Designing a minibinder against the pilotin OutS

The target is OutS from Dickeya dadantii: CQTPAPVKNTASRSAASVPANEQISQLASLVAASKYLRVQCERSDLPDDGTILKTAVNVAVQKGWDTGRYQSLPQLSENLYQGLLKDGTPKATQCSSFNRTMTPFLDAMRTVR

The starting binder is: NKKKEKKKRKRALKRLMKKFRRYLKNFRRDIRKELKKGGDGGEKMRKIRRMMRFAMLMIPIFLILIIIMADDDDEEEVEEAYRMARRV

The two are predicted to dock like this:
């Protein structure tokens, strides 16, 4: 199958084929971790919750995801954040993990307002 | 110019993939260690539950970061990341 094989190549190799529930879960986790860095890890250089959420939605738009289905995203993000606060894992461990991994998204937030 | 920036992004994506693979390896190792500890099943299960809860947050974070850094010709890397996540 030649160029029209978007049926196969799109289905097997495209980020756009990620199911909506996974899209929301991934974005909510990203938002929750960013908020944790700002509030609990005292990263005062990070923007407010509204900007964090907007940046995550902008990422989804850039990947061609249907953001009209994201009504649960803010609440899920808050639920995940509250779960982190109740988690018994030491704060230093959680902060270290997020600081090590989150840089690409944190950089994206600085360019968006 | 654009070739140079694309090359840098592909390197950064490969490093992120290595970090994700290492994270999953360490997570599996840590779970196995906790399961092998003898004694109190209630405390052991609380620790394992906590570790699983954190991984359920970190795995999606790695996946979306990989997607952020990927462009149209990095589809194999995205597929590999999802394959690795499914094995956990």
């Amino acid at each position: 199958c030649q160029t029209p094989a978007p049926v196969k190549n799109t289905a097997s190799r495209s980020a756009a084929s990620v199911p909506a529930n996974e899209q929301i879960s991934q974005l909510a986790s990203l938002v929750a971790a960013s908020k944790y860095l700002r509030v609990q890890c005292e990263r005062s250089d990070l923007p407010d919750d509204g900007t964090i959420l907007k940046t995550a939605v902008n990422v989804a738009v850039q990947k061609g995801w249907d953001t009209g289905r994201y009504q649960s995203l803010p609440q899920l993000s808050e639920n995940l954040y509250q779960g982190l606060l109740k988690d018994g894992t030491p704060k230093a461990t959680q902060c270290s993990s997020f600081n090590r991994t989150m840089t690409p998204f944190l950089d994206a937030m600085r360019t968006v307002r | 110019n654009k070739k140079k920036e694309k090359k840098k992004r592909k390197r950064a994506l490969k490093r992120l993939m290595k970090k994700f693979r290492r994270y999953l390896k360490n997570f599996r190792r840590d779970i196995r260690k906790e399961l092998k500890k003898g004694g109190d099943g209630g405390e052991k299960m609380r620790k394992i539950r906590r570790m699983m809860r954190f991984a359920m947050l970190m795995i999606p974070i790695f996946l979306i970061l990989i997607i952020i850094m990927a462009d149209d010709d990095d589809e194999e890397e995205v597929e590999e990341a999802y394959r690795m996540a499914r094995r956990v």

All structures and outcomes here come from computed predictions of the interface, not from measurements of binding.

1. What do the binder changes L63S, I67Q and E79Y do, given that Leu63 touches target Gln26, Ile67 target Lys63 and Trp65, and Glu79 target Ser12 and Arg13? Prediction: binding is unchanged, and the starting design remains the current lead. Binder Gln67 leaves target Trp65 but hydrogen-bonds to target Gln26, perhaps offsetting the lost packing.

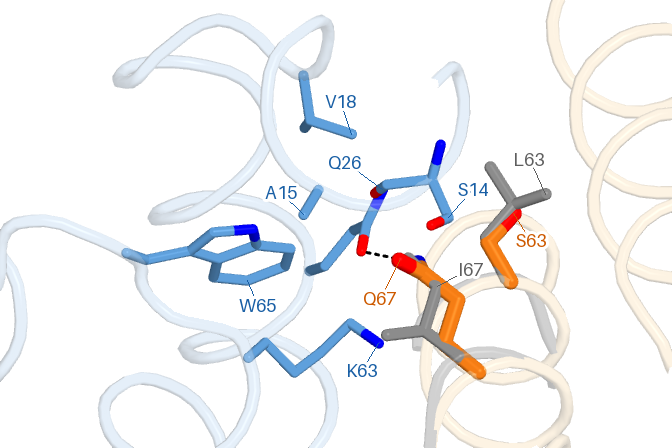
L63S and I67Q near target Gln26, Lys63 and Trp65, with old side chains gray, new ones orange and target residues blue. In every panel, a dashed line is a polar contact in that particular model; the description keeps to bonds found in a majority of the models.

2. Binder Arg50 rests on target Asp87 and Gly88, Ile68 meets target Val59 and Phe105, and Glu75 grazes target Arg13 and Ser14. What follows from R50Y, I68E and E75D? Prediction: binding stays level. Glu68 loses target Phe105, while Tyr50 shifts to target Thr89, Pro90 and Gln94. Binder Arg49 forms a salt bridge with target Asp87, so gains and losses may cancel.

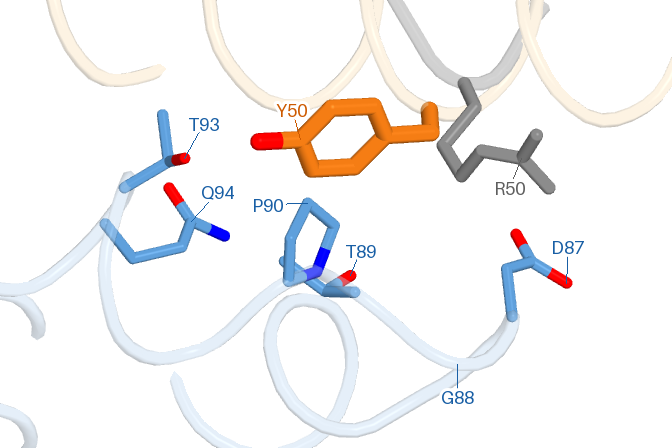
R50Y beside target Asp87, Thr89 and Gln94.

3. What about R50N alone, shortening the side chain that meets target Asp87 and Gly88? Prediction: the complex is about as stable as before. Asn50 hardly reaches either residue, suggesting that this loop contact contributes little.

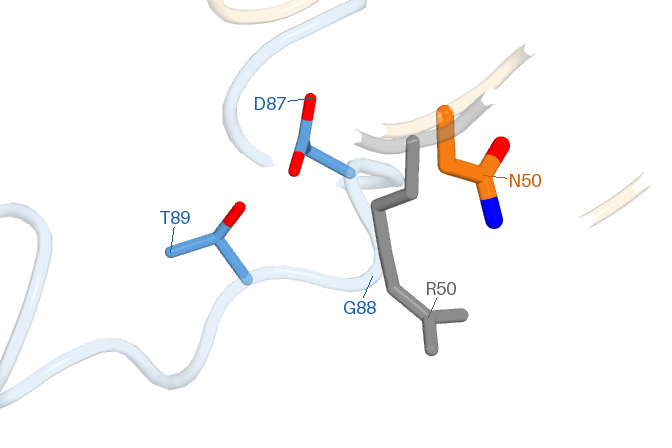
R50N beside target Asp87 and Gly88.

4. Binder Phe54 lies against target Gln94, Ser97 and Phe98, Leu57 against target Ser29, Leu80, Leu84 and Phe98, and Glu77 has no lasting partner. How do F54W, L57I and E77D fare? Prediction: binding is unchanged. Trp54 adds target Leu84 while Ile57 gives up target Ser29, possibly an even trade.

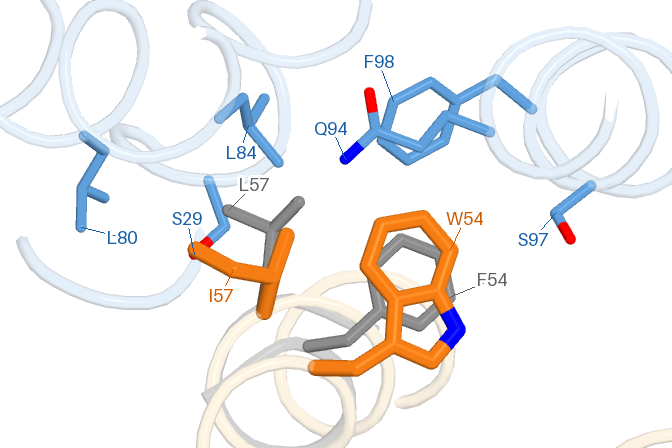
F54W and L57I near target Ser29, Leu84 and Phe98.

5. What happens with P60W and I64L, where Pro60 touches target Gln26 and Ile64 sits among target Gln26, Leu27, Leu30 and Trp65? Prediction: binding holds steady. Leu64 keeps the same partners, as befits a similar hydrophobic side chain. Trp60 extends to target Glu22 and Ser25, a polar surface that may offer its ring little.

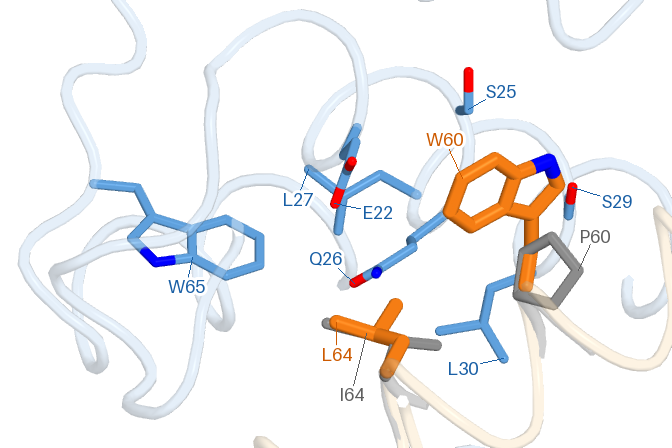
P60W and I64L near target Glu22, Gln26 and Leu30.

6. Suppose I64L, at that same hydrophobic site, comes with E75R and E76D, where Glu75 skims target Arg13 and Ser14 and Glu76 forms a salt bridge with that arginine? Prediction: binding is reduced. Leu64 again keeps its partners and Arg75 hydrogen-bonds to target Ser12, but Asp76 loses the bridge. Poorer charge pairing is a plausible cause, though no change is isolated.

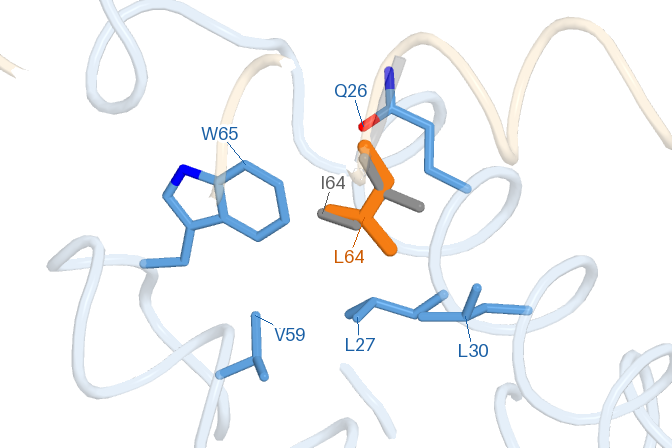
I64L among target Leu27, Leu30 and Trp65.

7. Binder Phe62 touches target Thr101, while Glu75 and Glu79 border the target loop around Arg13. What comes of F62Q, E75K and E79K? Prediction: binding is essentially the same. Gln62 only brushes target Thr101, Lys79 lets go, and Lys75 hydrogen-bonds to the backbone of target Ser12. The old contacts appear replaceable.

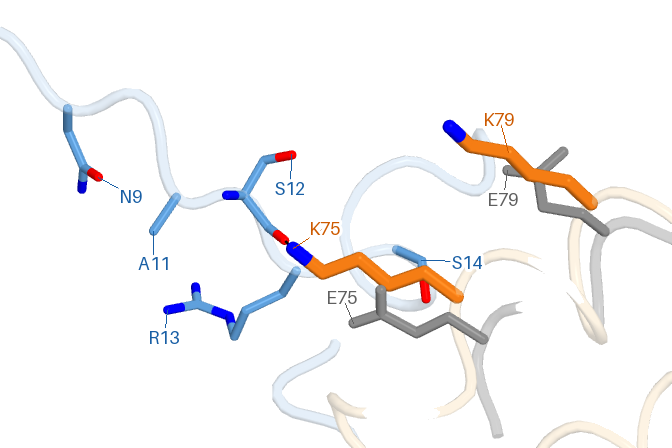
E75K and E79K near target Ser12, Arg13 and Ser14.

8. Binder Ile61 nestles against target Ser29, Leu30 and Met102, with Arg50 on target Asp87 and Gly88 and Glu75 near target Arg13. How does the complex respond to R50K, I61S and E75Y? Prediction: binding is greatly reduced. The binder cannot be placed reliably, so its new contacts are unknown. A small polar serine in a hydrophobic site is a likely cause, but the other changes may share the blame.

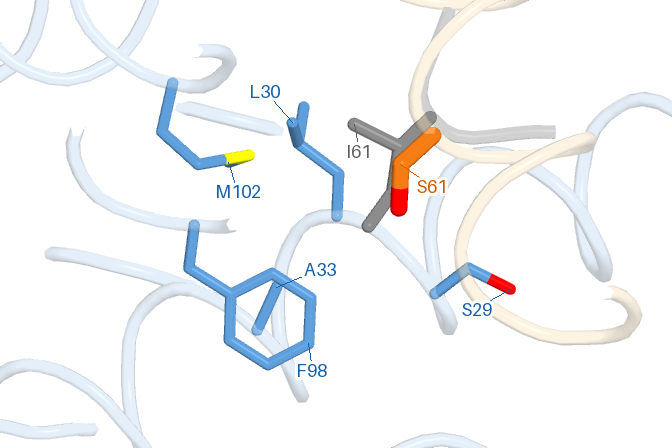
I61S with target Leu30, Phe98 and Met102.

9. What does E75W do alone, replacing a glutamate that scarcely reaches target Arg13 and Ser14? Prediction: it destabilizes the complex. Trp75 gains contact with target Ser14 and Ala15, yet binder Phe54, Leu63 and Leu65 each lose a partner, and binder Arg9 nears the like-charged target Lys63. A bulky ring at the edge may disturb the seating of the binder's second helix.

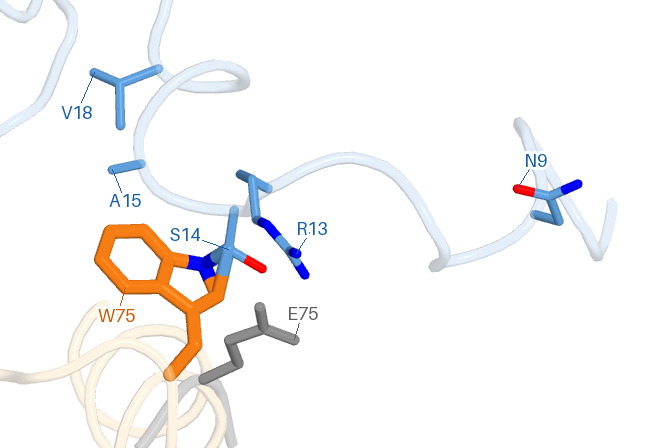
E75W beside target Arg13, Ser14 and Ala15.

10. And R50K with E79S, where Arg50 meets target Asp87 and Gly88, and Glu79 target Ser12 and Arg13? Prediction: binding is unchanged, so the starting design is still the current lead. Lys50 forms a salt bridge with target Asp87, and Ser79 hydrogen-bonds to the backbone of target Arg13. Such polar pairs may barely repay the cost of displacing water.

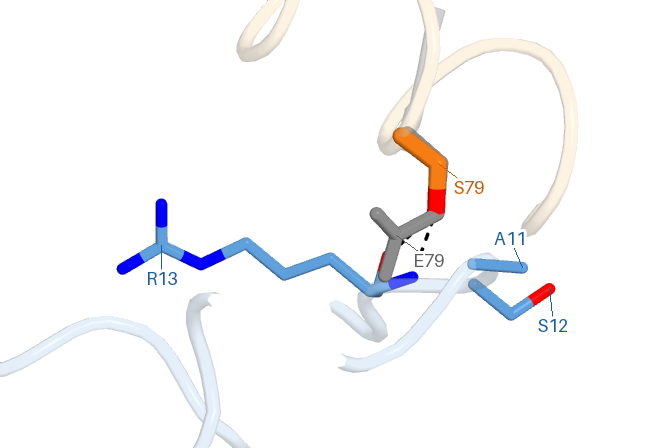
E79S beside target Ser12 and Arg13.

11. Binder Phe54 contacts target Gln94, Ser97 and Phe98, and Ile68 contacts target Val59 and Phe105. What if both grow, through F54W and I68W? Prediction: binding is improved, and this becomes the current lead. Trp54 trades target Ser97 for Leu84. Trp68 keeps the old partners, adds target Pro104 and Ala108, and hydrogen-bonds to target Gln62. Its broad ring probably covers this hydrophobic patch more fully, although this step cannot separate the two changes.

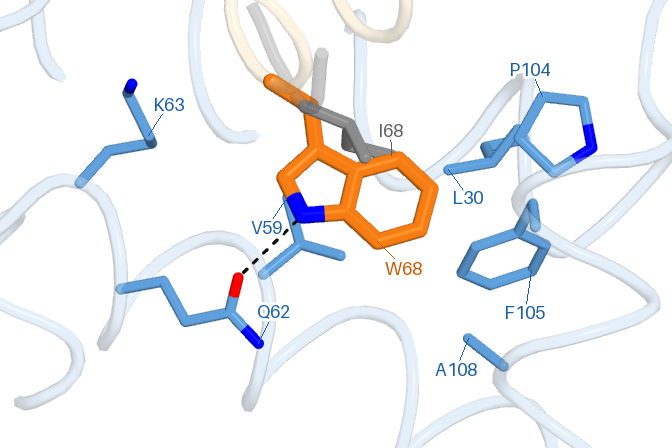
I68W among target Val59, Gln62, Phe105 and Ala108.

12. How do D30E and I64A play out, when Asp30 has no regular target partner and Ile64 touches target Gln26, Leu27, Leu30 and Trp65? Prediction: the pair destabilizes the complex and is dropped. Ala64 misses target Leu27 and Trp65, and binder Ile61 loses target Leu30. Alanine is probably too small to fill the site.

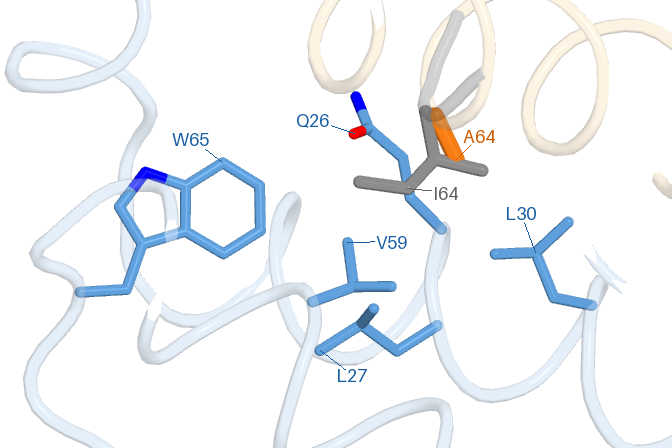
I64A among target Leu27, Leu30 and Trp65.

13. In the current lead, Leu57 touches target Ser29, Leu84 and Phe98. What is the effect of L57F? Prediction: it stabilizes the complex and is carried forward. Phe57 retains those partners and reaches target Ala32 and Ala33, suggesting that the ring fills space that leucine leaves open.

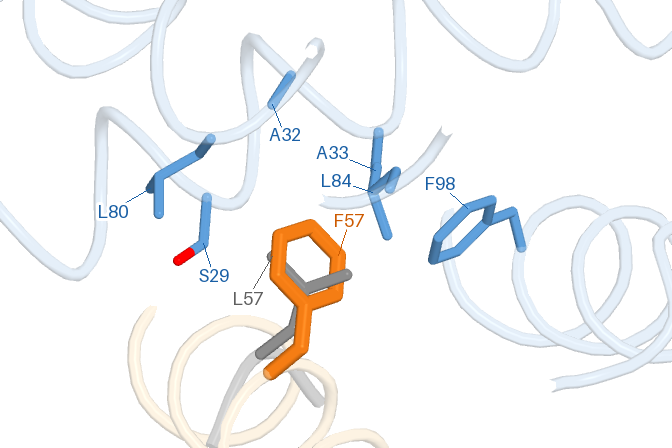
L57F near target Ala32, Ala33, Leu84 and Phe98.

14. Binder Lys18, Met52 and Ile59 make no sustained contact with the target. What should we expect from K18R, M52K and I59T? Prediction: binding is improved, and all three join the current lead. The new residues do not engage the target either. Elsewhere, binder Met58 gains target Thr101 and Pro60 gains target Ser29, while Phe57 loses target Ala32. These small shifts do not clearly explain the result.

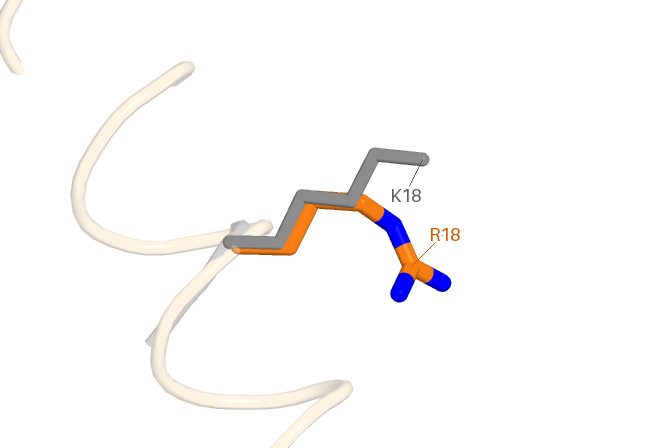
K18R, with no target residue near enough to draw.

15. Binder Trp68 spans target Val59, Pro104, Phe105 and Ala108 and hydrogen-bonds to target Gln62. What does W68I do? Prediction: binding is reduced, so tryptophan stays. Ile68 loses target Pro104, Ala108 and Gln62, while gaining a backbone hydrogen bond to target Lys63. This step isolates position 68, where wider coverage and the ring's hydrogen bond likely give tryptophan its advantage.

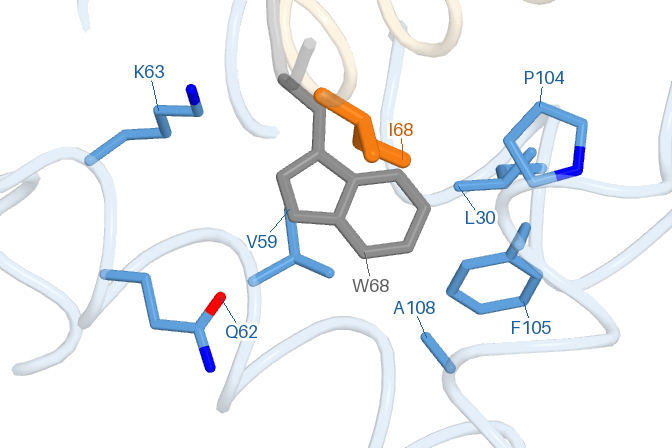
W68I among target Val59, Gln62, Pro104 and Phe105.

16. What about P60R and I64V, with Pro60 on target Gln26 and Ser29, and Ile64 on target Gln26, Leu27, Leu30 and Trp65? Prediction: binding is unchanged, and the current lead stands. Like alanine, Val64 misses target Leu27 and Trp65. Its greater bulk, or the new hydrogen bonds from Arg60 to target Ser25 and Ser29, may make up the difference.

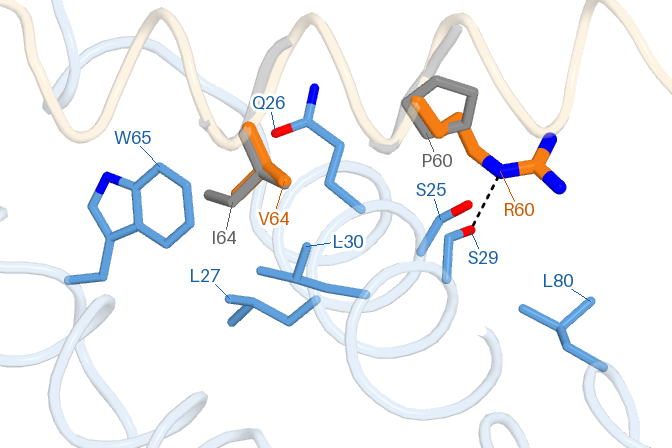
P60R and I64V near target Ser25, Ser29 and Leu30.

17. Neither Phe20 nor Arg49 of the binder consistently touches the target. Where do F20L and R49M leave things? Prediction: binding stays level, and neither change is kept. Both new side chains also lack target partners, which probably accounts for the result.

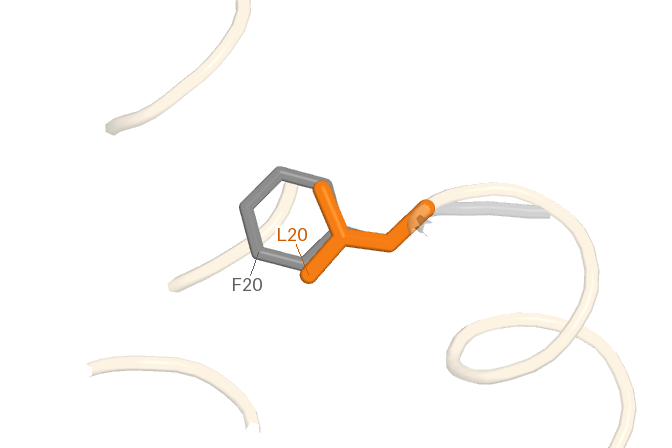
F20L, with no target residue near enough to draw.

The best design comes from step 14 and carries K18R, M52K, F54W, L57F, I59T and I68W. Its predicted binding is greatly improved over the start, and its interface is modelled with confidence.

Its sequence is: NKKKEKKKRKRALKRLMRKFRRYLKNFRRDIRKELKKGGDGGEKMRKIRRMKRWAMFMTPIFLILIIWMADDDDEEEVEEAYRMARRV

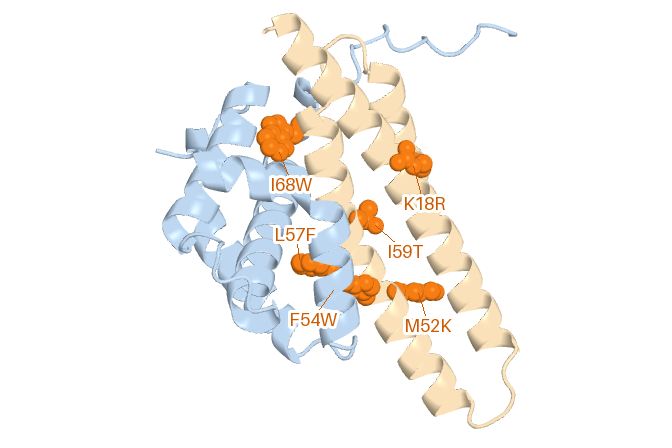
The final complex, with the target pale blue, the binder pale orange and side chains that differ from the start as orange spheres.

So what does OutS want from a binder? The predictions favor a helix with a hydrophobic face and aromatic residues at either end of that face. The best supported are Phe57, against target Ser29, Leu84 and Phe98, and Trp68, across target Val59, Pro104, Phe105 and Ala108 with a hydrogen bond to target Gln62. Between them, sizeable aliphatic side chains appear to suit the surface around target Leu30: isoleucine at binder position 61, and isoleucine or leucine at 64. Binder Trp54 fits beside target Phe98, but its separate benefit is unproven, as are those of binder Arg18, Lys52 and Thr59.

The predictions argue against tryptophan at binder position 75 and, less directly, against serine at 61, alanine at 64, and E75R combined with E76D. Extra polar contacts with the target's loops, from binder positions 50 and 79, bring no evident gain in predicted binding.